Computed effects of sequence changes in a 63-residue minibinder against a JAB domain-containing protein

The target is a JAB domain-containing protein, and its sequence here may be one domain of the full protein.

Target sequence: MATMVYDSDLRTLNESELVYKISNRKDVNFNNESTFEDFVQQLTPGRKETALAVIELYTRMKAKKDNANRILSSLDIYTLMHPIMANLEVEESWAIFMNMASRVIKSQRISKGGLSSTAVDVRVILKEALLCNAVSIALVHNHPSGAIRPSREDDRLTKSLADACNILNIRLVDHVIVTDGHFYSYADEGRL

Starting binder sequence: MSEVQRRYFSPAGLARFFRALAGLGPREQSRMVDLLLDIMEPGISPAERRRYMAEYDALERAA

Co-folded model of the target and the binder:
Amino acid sequence: MATMVYDSDLRTLNESELVYKISNRKDVNFNNESTFEDFVQQLTPGRKETALAVIELYTRMKAKKDNANRILSSLDIYTLMHPIMANLEVEESWAIFMNMASRVIKSQRISKGGLSSTAVDVRVILKEALLCNAVSIALVHNHPSGAIRPSREDDRLTKSLADACNILNIRLVDHVIVTDGHFYSYADEGRL
Amino acid sequence: MSEVQRRYFSPAGLARFFRALAGLGPREQSRMVDLLLDIMEPGISPAERRRYMAEYDALERAA
């Protein structure tokens, strides 16, 4: 969105010049005393229809962006973390901390290629959750091999974290394993 | 155990925890979180738990 190709540099135009470019008319006004709707109503029928279509598409795209920071499904977790984790050469574990509206407070790497493959420290996750007042947590890790099925160690971690979260009235919403192009979700598989 | 659950890990207990946390500086916040997690630890001895609870309660009062 920030890098669009233009025949001219539209960013250098003032509002009157932009209005002219849209309307092809110099008698169309857009000032502090008129609404954007007033401007659109001054356009010829064809230009008006085009402008309204652009506005509708932009409104829909903006609404999607405004919701981008919410985690409502395993796919949302995958979509958030895939760009970061899919092609890592070592195993990393991340925690996503969320508020009451299911919006991400932060994502934080918990471990990277630790001294053992099971070196995720539940206490670190819980401490950070409490300090940022998280209501819910998602746990995410990758398998550099590309294998998507959880290990026994993954199962033990999931159980341990879920039990502790229950005591603290924090919801463990999922544990997701990310690979390039695919993911495994404990929640989707009924194993959470 | 029932007593610890009601005091520290009930909805009311956790609400008091977060109110206290908001009144503390970063160093004391970190310590209070550590104490809550120590009190929660399944393998903690009764004597250790009582010690952590006393320190936690003092921080709560100071907040």

All structures and binding outcomes described here come from computer models; none has been measured in an experiment.

1. F9V+Q29F. Binder residue F9, in helix 1, packs against target residues I167 and L168, while Q29, in helix 3, only grazes L131. The double mutant underperforms the parent sequence in silico by a wide margin, and the parent is kept. The model no longer places the binder with confidence, so neither new side chain has a dependable contact. Valine is smaller than phenylalanine and has no ring, which probably leaves I167 and L168 less well covered, though the share owed to Q29F is unresolved.

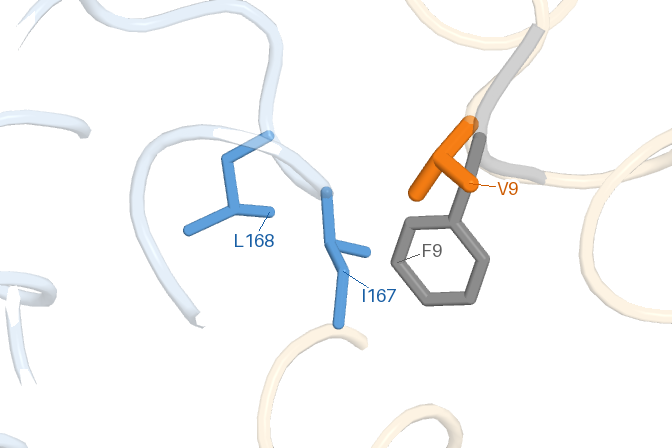
Close-up of F9V, with the variant laid onto the parent's pose: old side chain gray, new one orange, target residues I167 and L168 blue. In every panel, a dashed line is a polar contact in that particular model; a bond that most other predictions lack is treated as absent in the text.

2. F9L+L36I. This mutant again alters F9, the helix 1 residue on I167 and L168, and adds a replacement at L36 in helix 3, which lightly touches L130 and L168. Predicted affinity falls sharply, so the parent sequence stands. L9 still packs on L168 but loses I167, and I36 keeps only a slight touch on L130. Elsewhere, L14 loses L168, F18 loses L130 and L37 loses L126. Leucine's lack of an aromatic ring may explain part of this, but the two replacements are not separated.

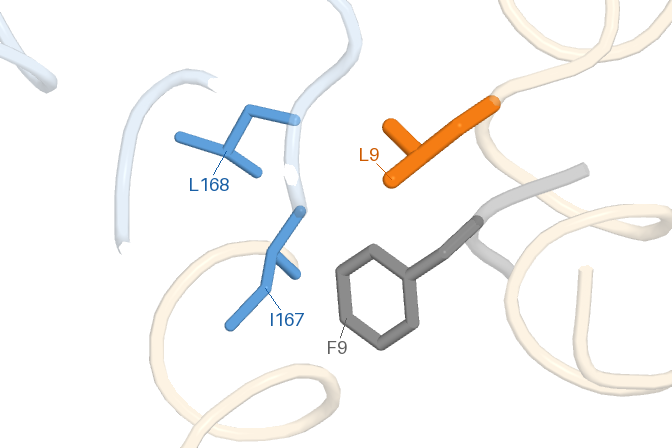
Close-up of F9L, with target residues I167 and L168.

3. F18L. In helix 2 of the binder, F18 packs on the target's L130 and N133. Replacing it alone with leucine brings a large drop in computed binding, and the parent sequence is retained. The model finds no reliable placement for this mutant, so L18 cannot be assigned a contact. Leucine stays hydrophobic but gives up the flat aromatic ring and offers no polar group to N133 in exchange, a likely reason for the loss.

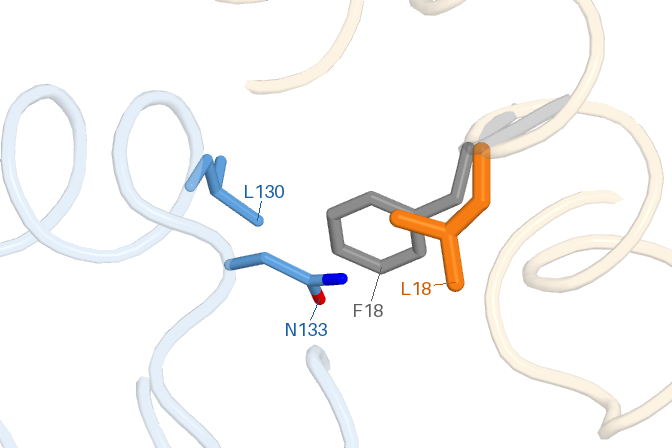
Close-up of F18L, with the variant laid onto the parent's pose and target residues L130 and N133 drawn.

4. V33L+L37K. Both residues lie in helix 3. V33 packs on K127, L130 and L131, and L37 packs on R123, L126, K127 and L130. The double mutant fares far worse than the parent sequence in the predictions and is not carried forward. Its binding position is uncertain, so no new contacts can be read from it. K37 would put a positive charge beside the target's own R123 and K127, where repulsion is a plausible cause; the effect of V33L cannot be told apart.

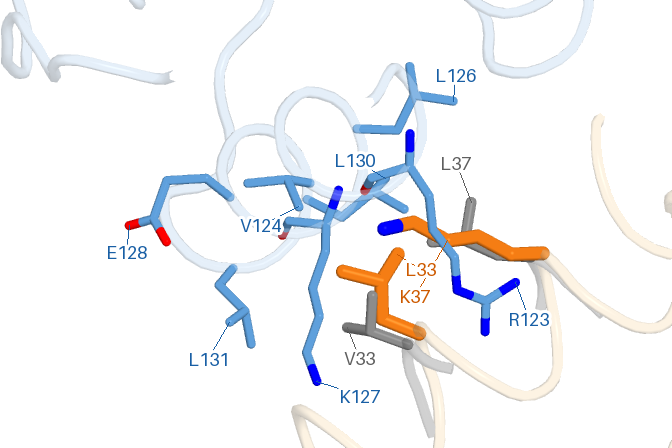
Close-up of V33L and L37K, with the variant laid onto the parent's pose and target residues R123, V124, L126, K127, E128, L130 and L131 drawn.

5. S30W. S30, in helix 3, forms a hydrogen bond with the target's K127. With tryptophan in its place, computed binding goes down steeply, and the parent sequence remains in use. The model does not settle on a trustworthy pose, leaving the contacts of W30 unknown. A likely reason is that tryptophan is much bulkier than serine and lacks the small hydroxyl group that serves K127 here.

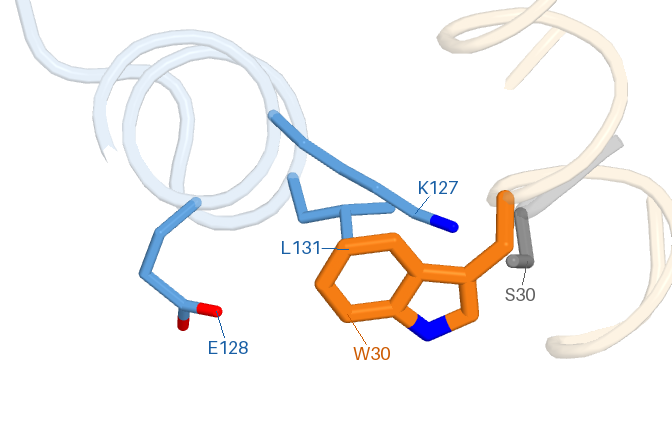
Close-up of S30W, with the variant laid onto the parent's pose and target residues K127, E128 and L131 drawn.

6. F17Y+L21M. These helix 2 residues both face L130: F17 packs on it, and L21 just reaches it. The double mutant outperforms the parent sequence in silico, and both replacements are carried forward. Y17 still packs on L130, whereas M21 now lightly touches L131 instead. F18 loses its packing on L130 and N133. The contacts therefore do not explain the gain, and the pair leaves open which replacement matters.

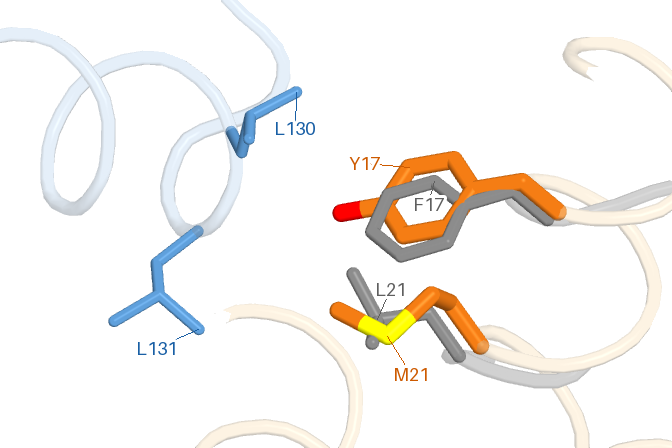
Close-up of F17Y and L21M, with target residues L130 and L131.

7. Q5M+Q29E. Both glutamines have only marginal contacts, Q5 in helix 1 with I167 and Q29 in helix 3 with L131. Even so, predicted affinity falls by a large amount, and the parent sequence, now carrying Y17 and M21, is unchanged. The mutant has no dependable modelled position, so M5 and E29 cannot be given contacts. The slight contacts of the old residues do not account for so large a loss, nor does the pair show which replacement is responsible.

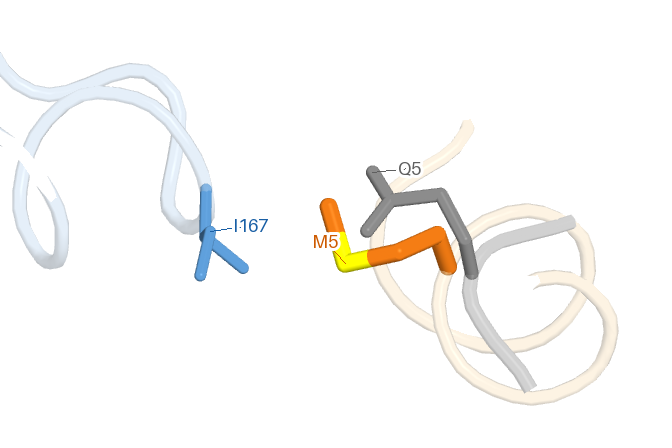
Close-up of Q5M, with the variant laid onto the parent's pose and target residue I167 drawn.

8. Q5I. Here Q5, at the margin of the interface near I167, is replaced alone. Computed binding stays about level with that of the parent sequence, and the replacement is not kept. I5 touches I167 as lightly as Q5 does. With so little contact before or after, a change from polar to hydrophobic probably has little to act on.

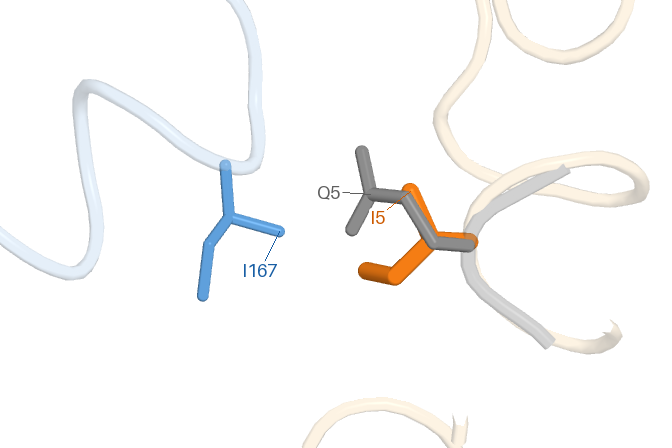
Close-up of Q5I, with target residue I167.

9. F18Y. In the current parent sequence, F18 in helix 2 makes only slight contact with N133. The tyrosine mutant is predicted to bind better, and Y18 joins the parent. Y18 packs on N133. In helix 1, the side chain of Q5 gains a hydrogen bond to the backbone of I167 and packs on that residue, while the backbone of F9 gains a hydrogen bond to N169. In exchange, F9 loses its packing on I167 and L14 its packing on L168. Tyrosine keeps the aromatic ring and adds a polar hydroxyl, which probably suits a polar neighbor such as N133.

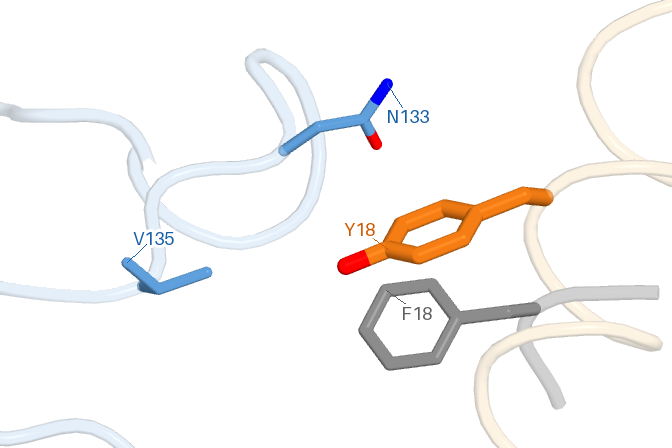
Close-up of F18Y, with target residues N133 and V135.

10. S30L. S30 still holds its hydrogen bond to K127 when leucine replaces it. The mutant underperforms the parent sequence in the model, by a plain margin, and is set aside. L30 packs on L131, but the bond to K127 is gone. Leucine has no polar group to offer the lysine, and the added hydrophobic contact does not seem to make up for that.

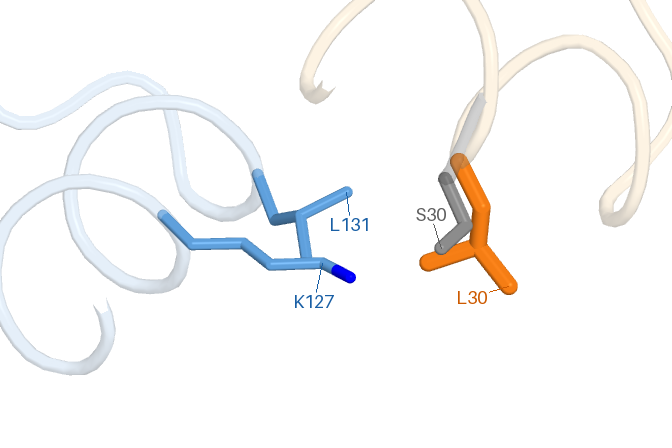
Close-up of S30L, with target residues K127 and L131.

11. S30A+L37A. Two helix 3 residues become alanine: S30, hydrogen-bonded to K127, and L37, which packs on R123, L126, K127 and L130. Modelled binding is far poorer than the parent's, and the parent sequence stays as it is. No pose is predicted with confidence, so the contacts of both alanines are unknown. Alanine can neither form serine's hydrogen bond nor fill leucine's volume; either loss could contribute, and the pair does not apportion them.

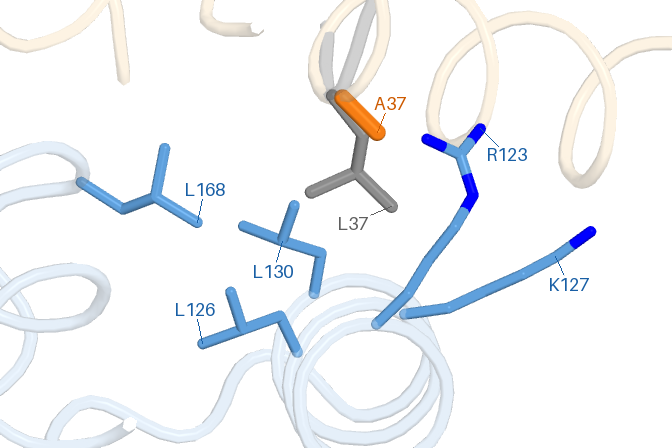
Close-up of L37A, with the variant laid onto the parent's pose and target residues R123, L126, K127, L130 and L168 drawn.

12. Y17F+V33A. The side chain of Y17, in helix 2, now hydrogen-bonds to the backbone of L130, and V33, in helix 3, packs on K127, L130 and L131. Predicted affinity rises for the double mutant, which becomes the parent sequence. F17 packs on L130, and A33 keeps L130 alone. F9 packs on I167 again, L14 on L168, and M21 now packs on L131, while the helix 1 hydrogen bonds made by Q5 and F9 disappear, along with Q5's packing on I167. The smaller A33 may let the helices sit better against the target, but the benefit cannot be assigned to either replacement.

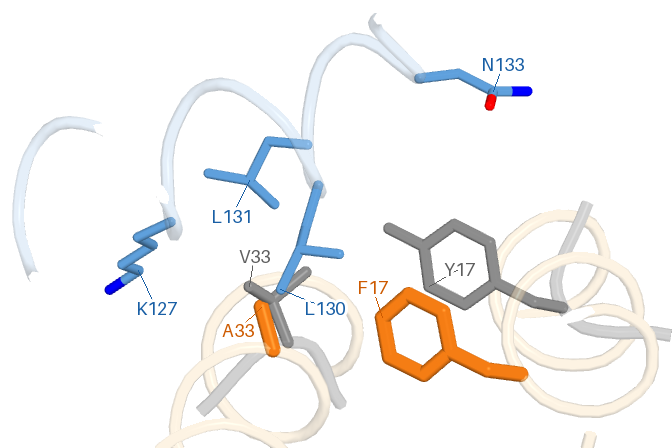
Close-up of Y17F and V33A, with target residues K127, L130, L131 and N133.

13. F17Q. F17 packs on L130, and glutamine now takes its place. Computed binding goes down clearly, so F17 is kept. Q17 only brushes L130. The side chain of Q5 gains hydrogen bonds to the backbones of N166 and I167, and the backbone of F9 gains one to N169, but F9 loses I167, L14 loses L168 and M21 loses L131. Glutamine is polar and has no ring, so it is probably a poor partner for the hydrophobic L130.

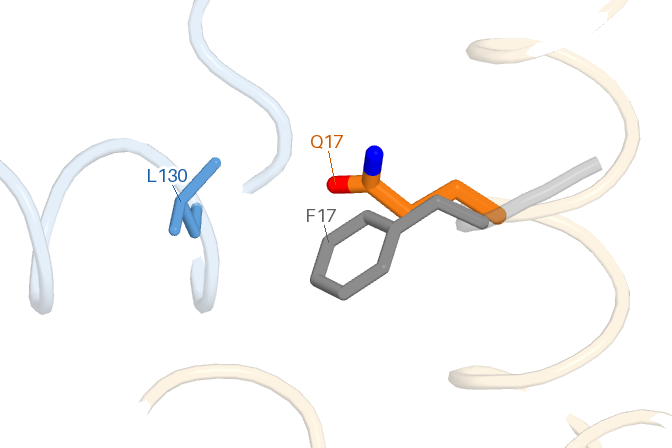
Close-up of F17Q, with the parent binder laid onto the new pose and target residue L130 drawn.

14. Q5E+M32F. Q5 lightly touches I167, and M32, in helix 3, has no steady contact with the target. The model separates this mutant from the parent sequence by next to nothing, and neither replacement is adopted. E5 loses the faint contact with I167, and F32 makes none. Both positions contribute little contact, which fits the flat result, although opposite small effects could also cancel.

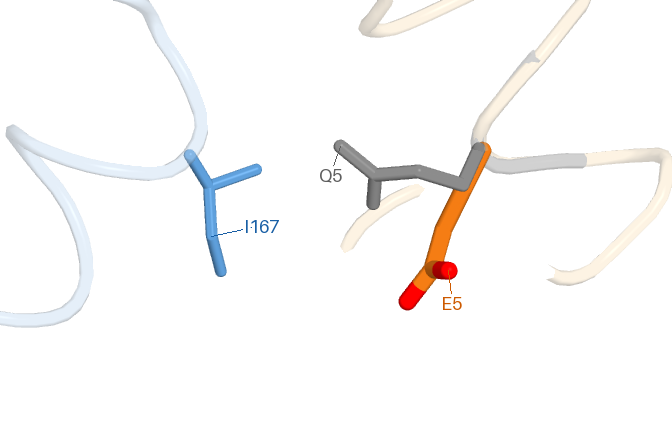
Close-up of Q5E, with target residue I167.

15. A12E+Y18R. Both residues are in helix 2; A12 has no steady target contact, and Y18 packs on N133. The predicted binding of the double mutant matches the parent's closely, and the parent sequence is retained. E12 still touches nothing steadily. The side chain of R18 hydrogen-bonds to N133 and to the backbone of A134. Arginine's polar contacts may stand in for tyrosine's packing, though A12E is not tested separately.

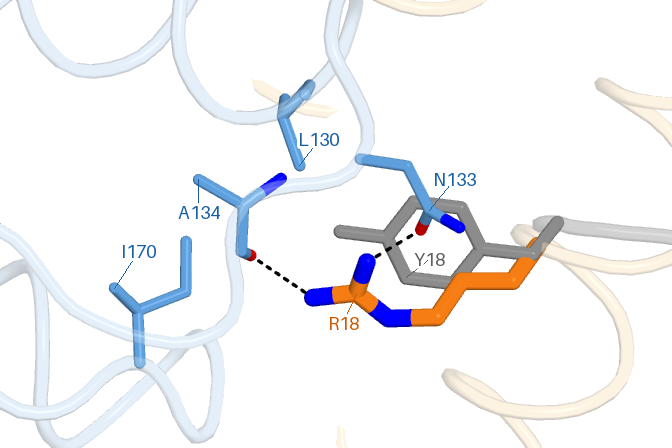
Close-up of Y18R, with target residues L130, N133, A134 and I170.

The best design overall is the parent sequence set by the Y17F+V33A mutant. It differs from the starting binder by F18Y, L21M and V33A, with position 17 back to phenylalanine, and it is predicted to bind far better than the start.

Final binder sequence: MSEVQRRYFSPAGLARFYRAMAGLGPREQSRMADLLLDIMEPGISPAERRRYMAEYDALERAA

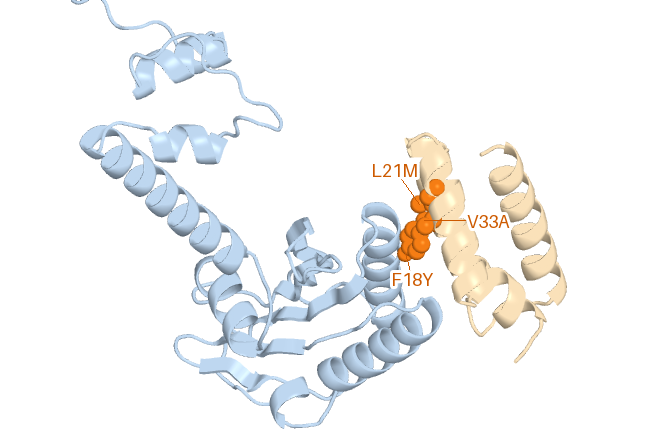
The whole final complex, target pale blue and binder pale orange, with the side chains that differ from the start shown as orange spheres.

What the predictions favor is a binder that covers the hydrophobic surface formed by L130, L131, I167 and L168 while answering the positive charges of R123 and K127. Position 17 favors an aromatic side chain over L130: phenylalanine and tyrosine both appear in improved mutants, and glutamine weakens the prediction. Position 18, beside N133, accepts tyrosine and apparently arginine, but not leucine. Position 9 probably needs phenylalanine against I167 and L168, since valine and leucine both accompany large losses, each alongside a second replacement.

In helix 3, a small polar serine at position 30 suits K127; tryptophan and leucine each do worse alone. L37 is best left as a leucine, with the caution that lysine and alanine were tried there only in pairs. Alanine is tolerated at position 33, and methionine at 21, but neither has been shown to help by itself. D34 and D38 form salt bridges with the target's basic residues and were never varied, so keeping them is a sensible inference from charge rather than a tested result.

The main things to avoid are losing the aromatic ring at 17, bulk or purely hydrophobic side chains at 30, and added positive charge near R123 and K127. Position 5 matters little when changed to isoleucine, but the steep loss with Q5M+Q29E remains unexplained, so even marginal positions deserve care.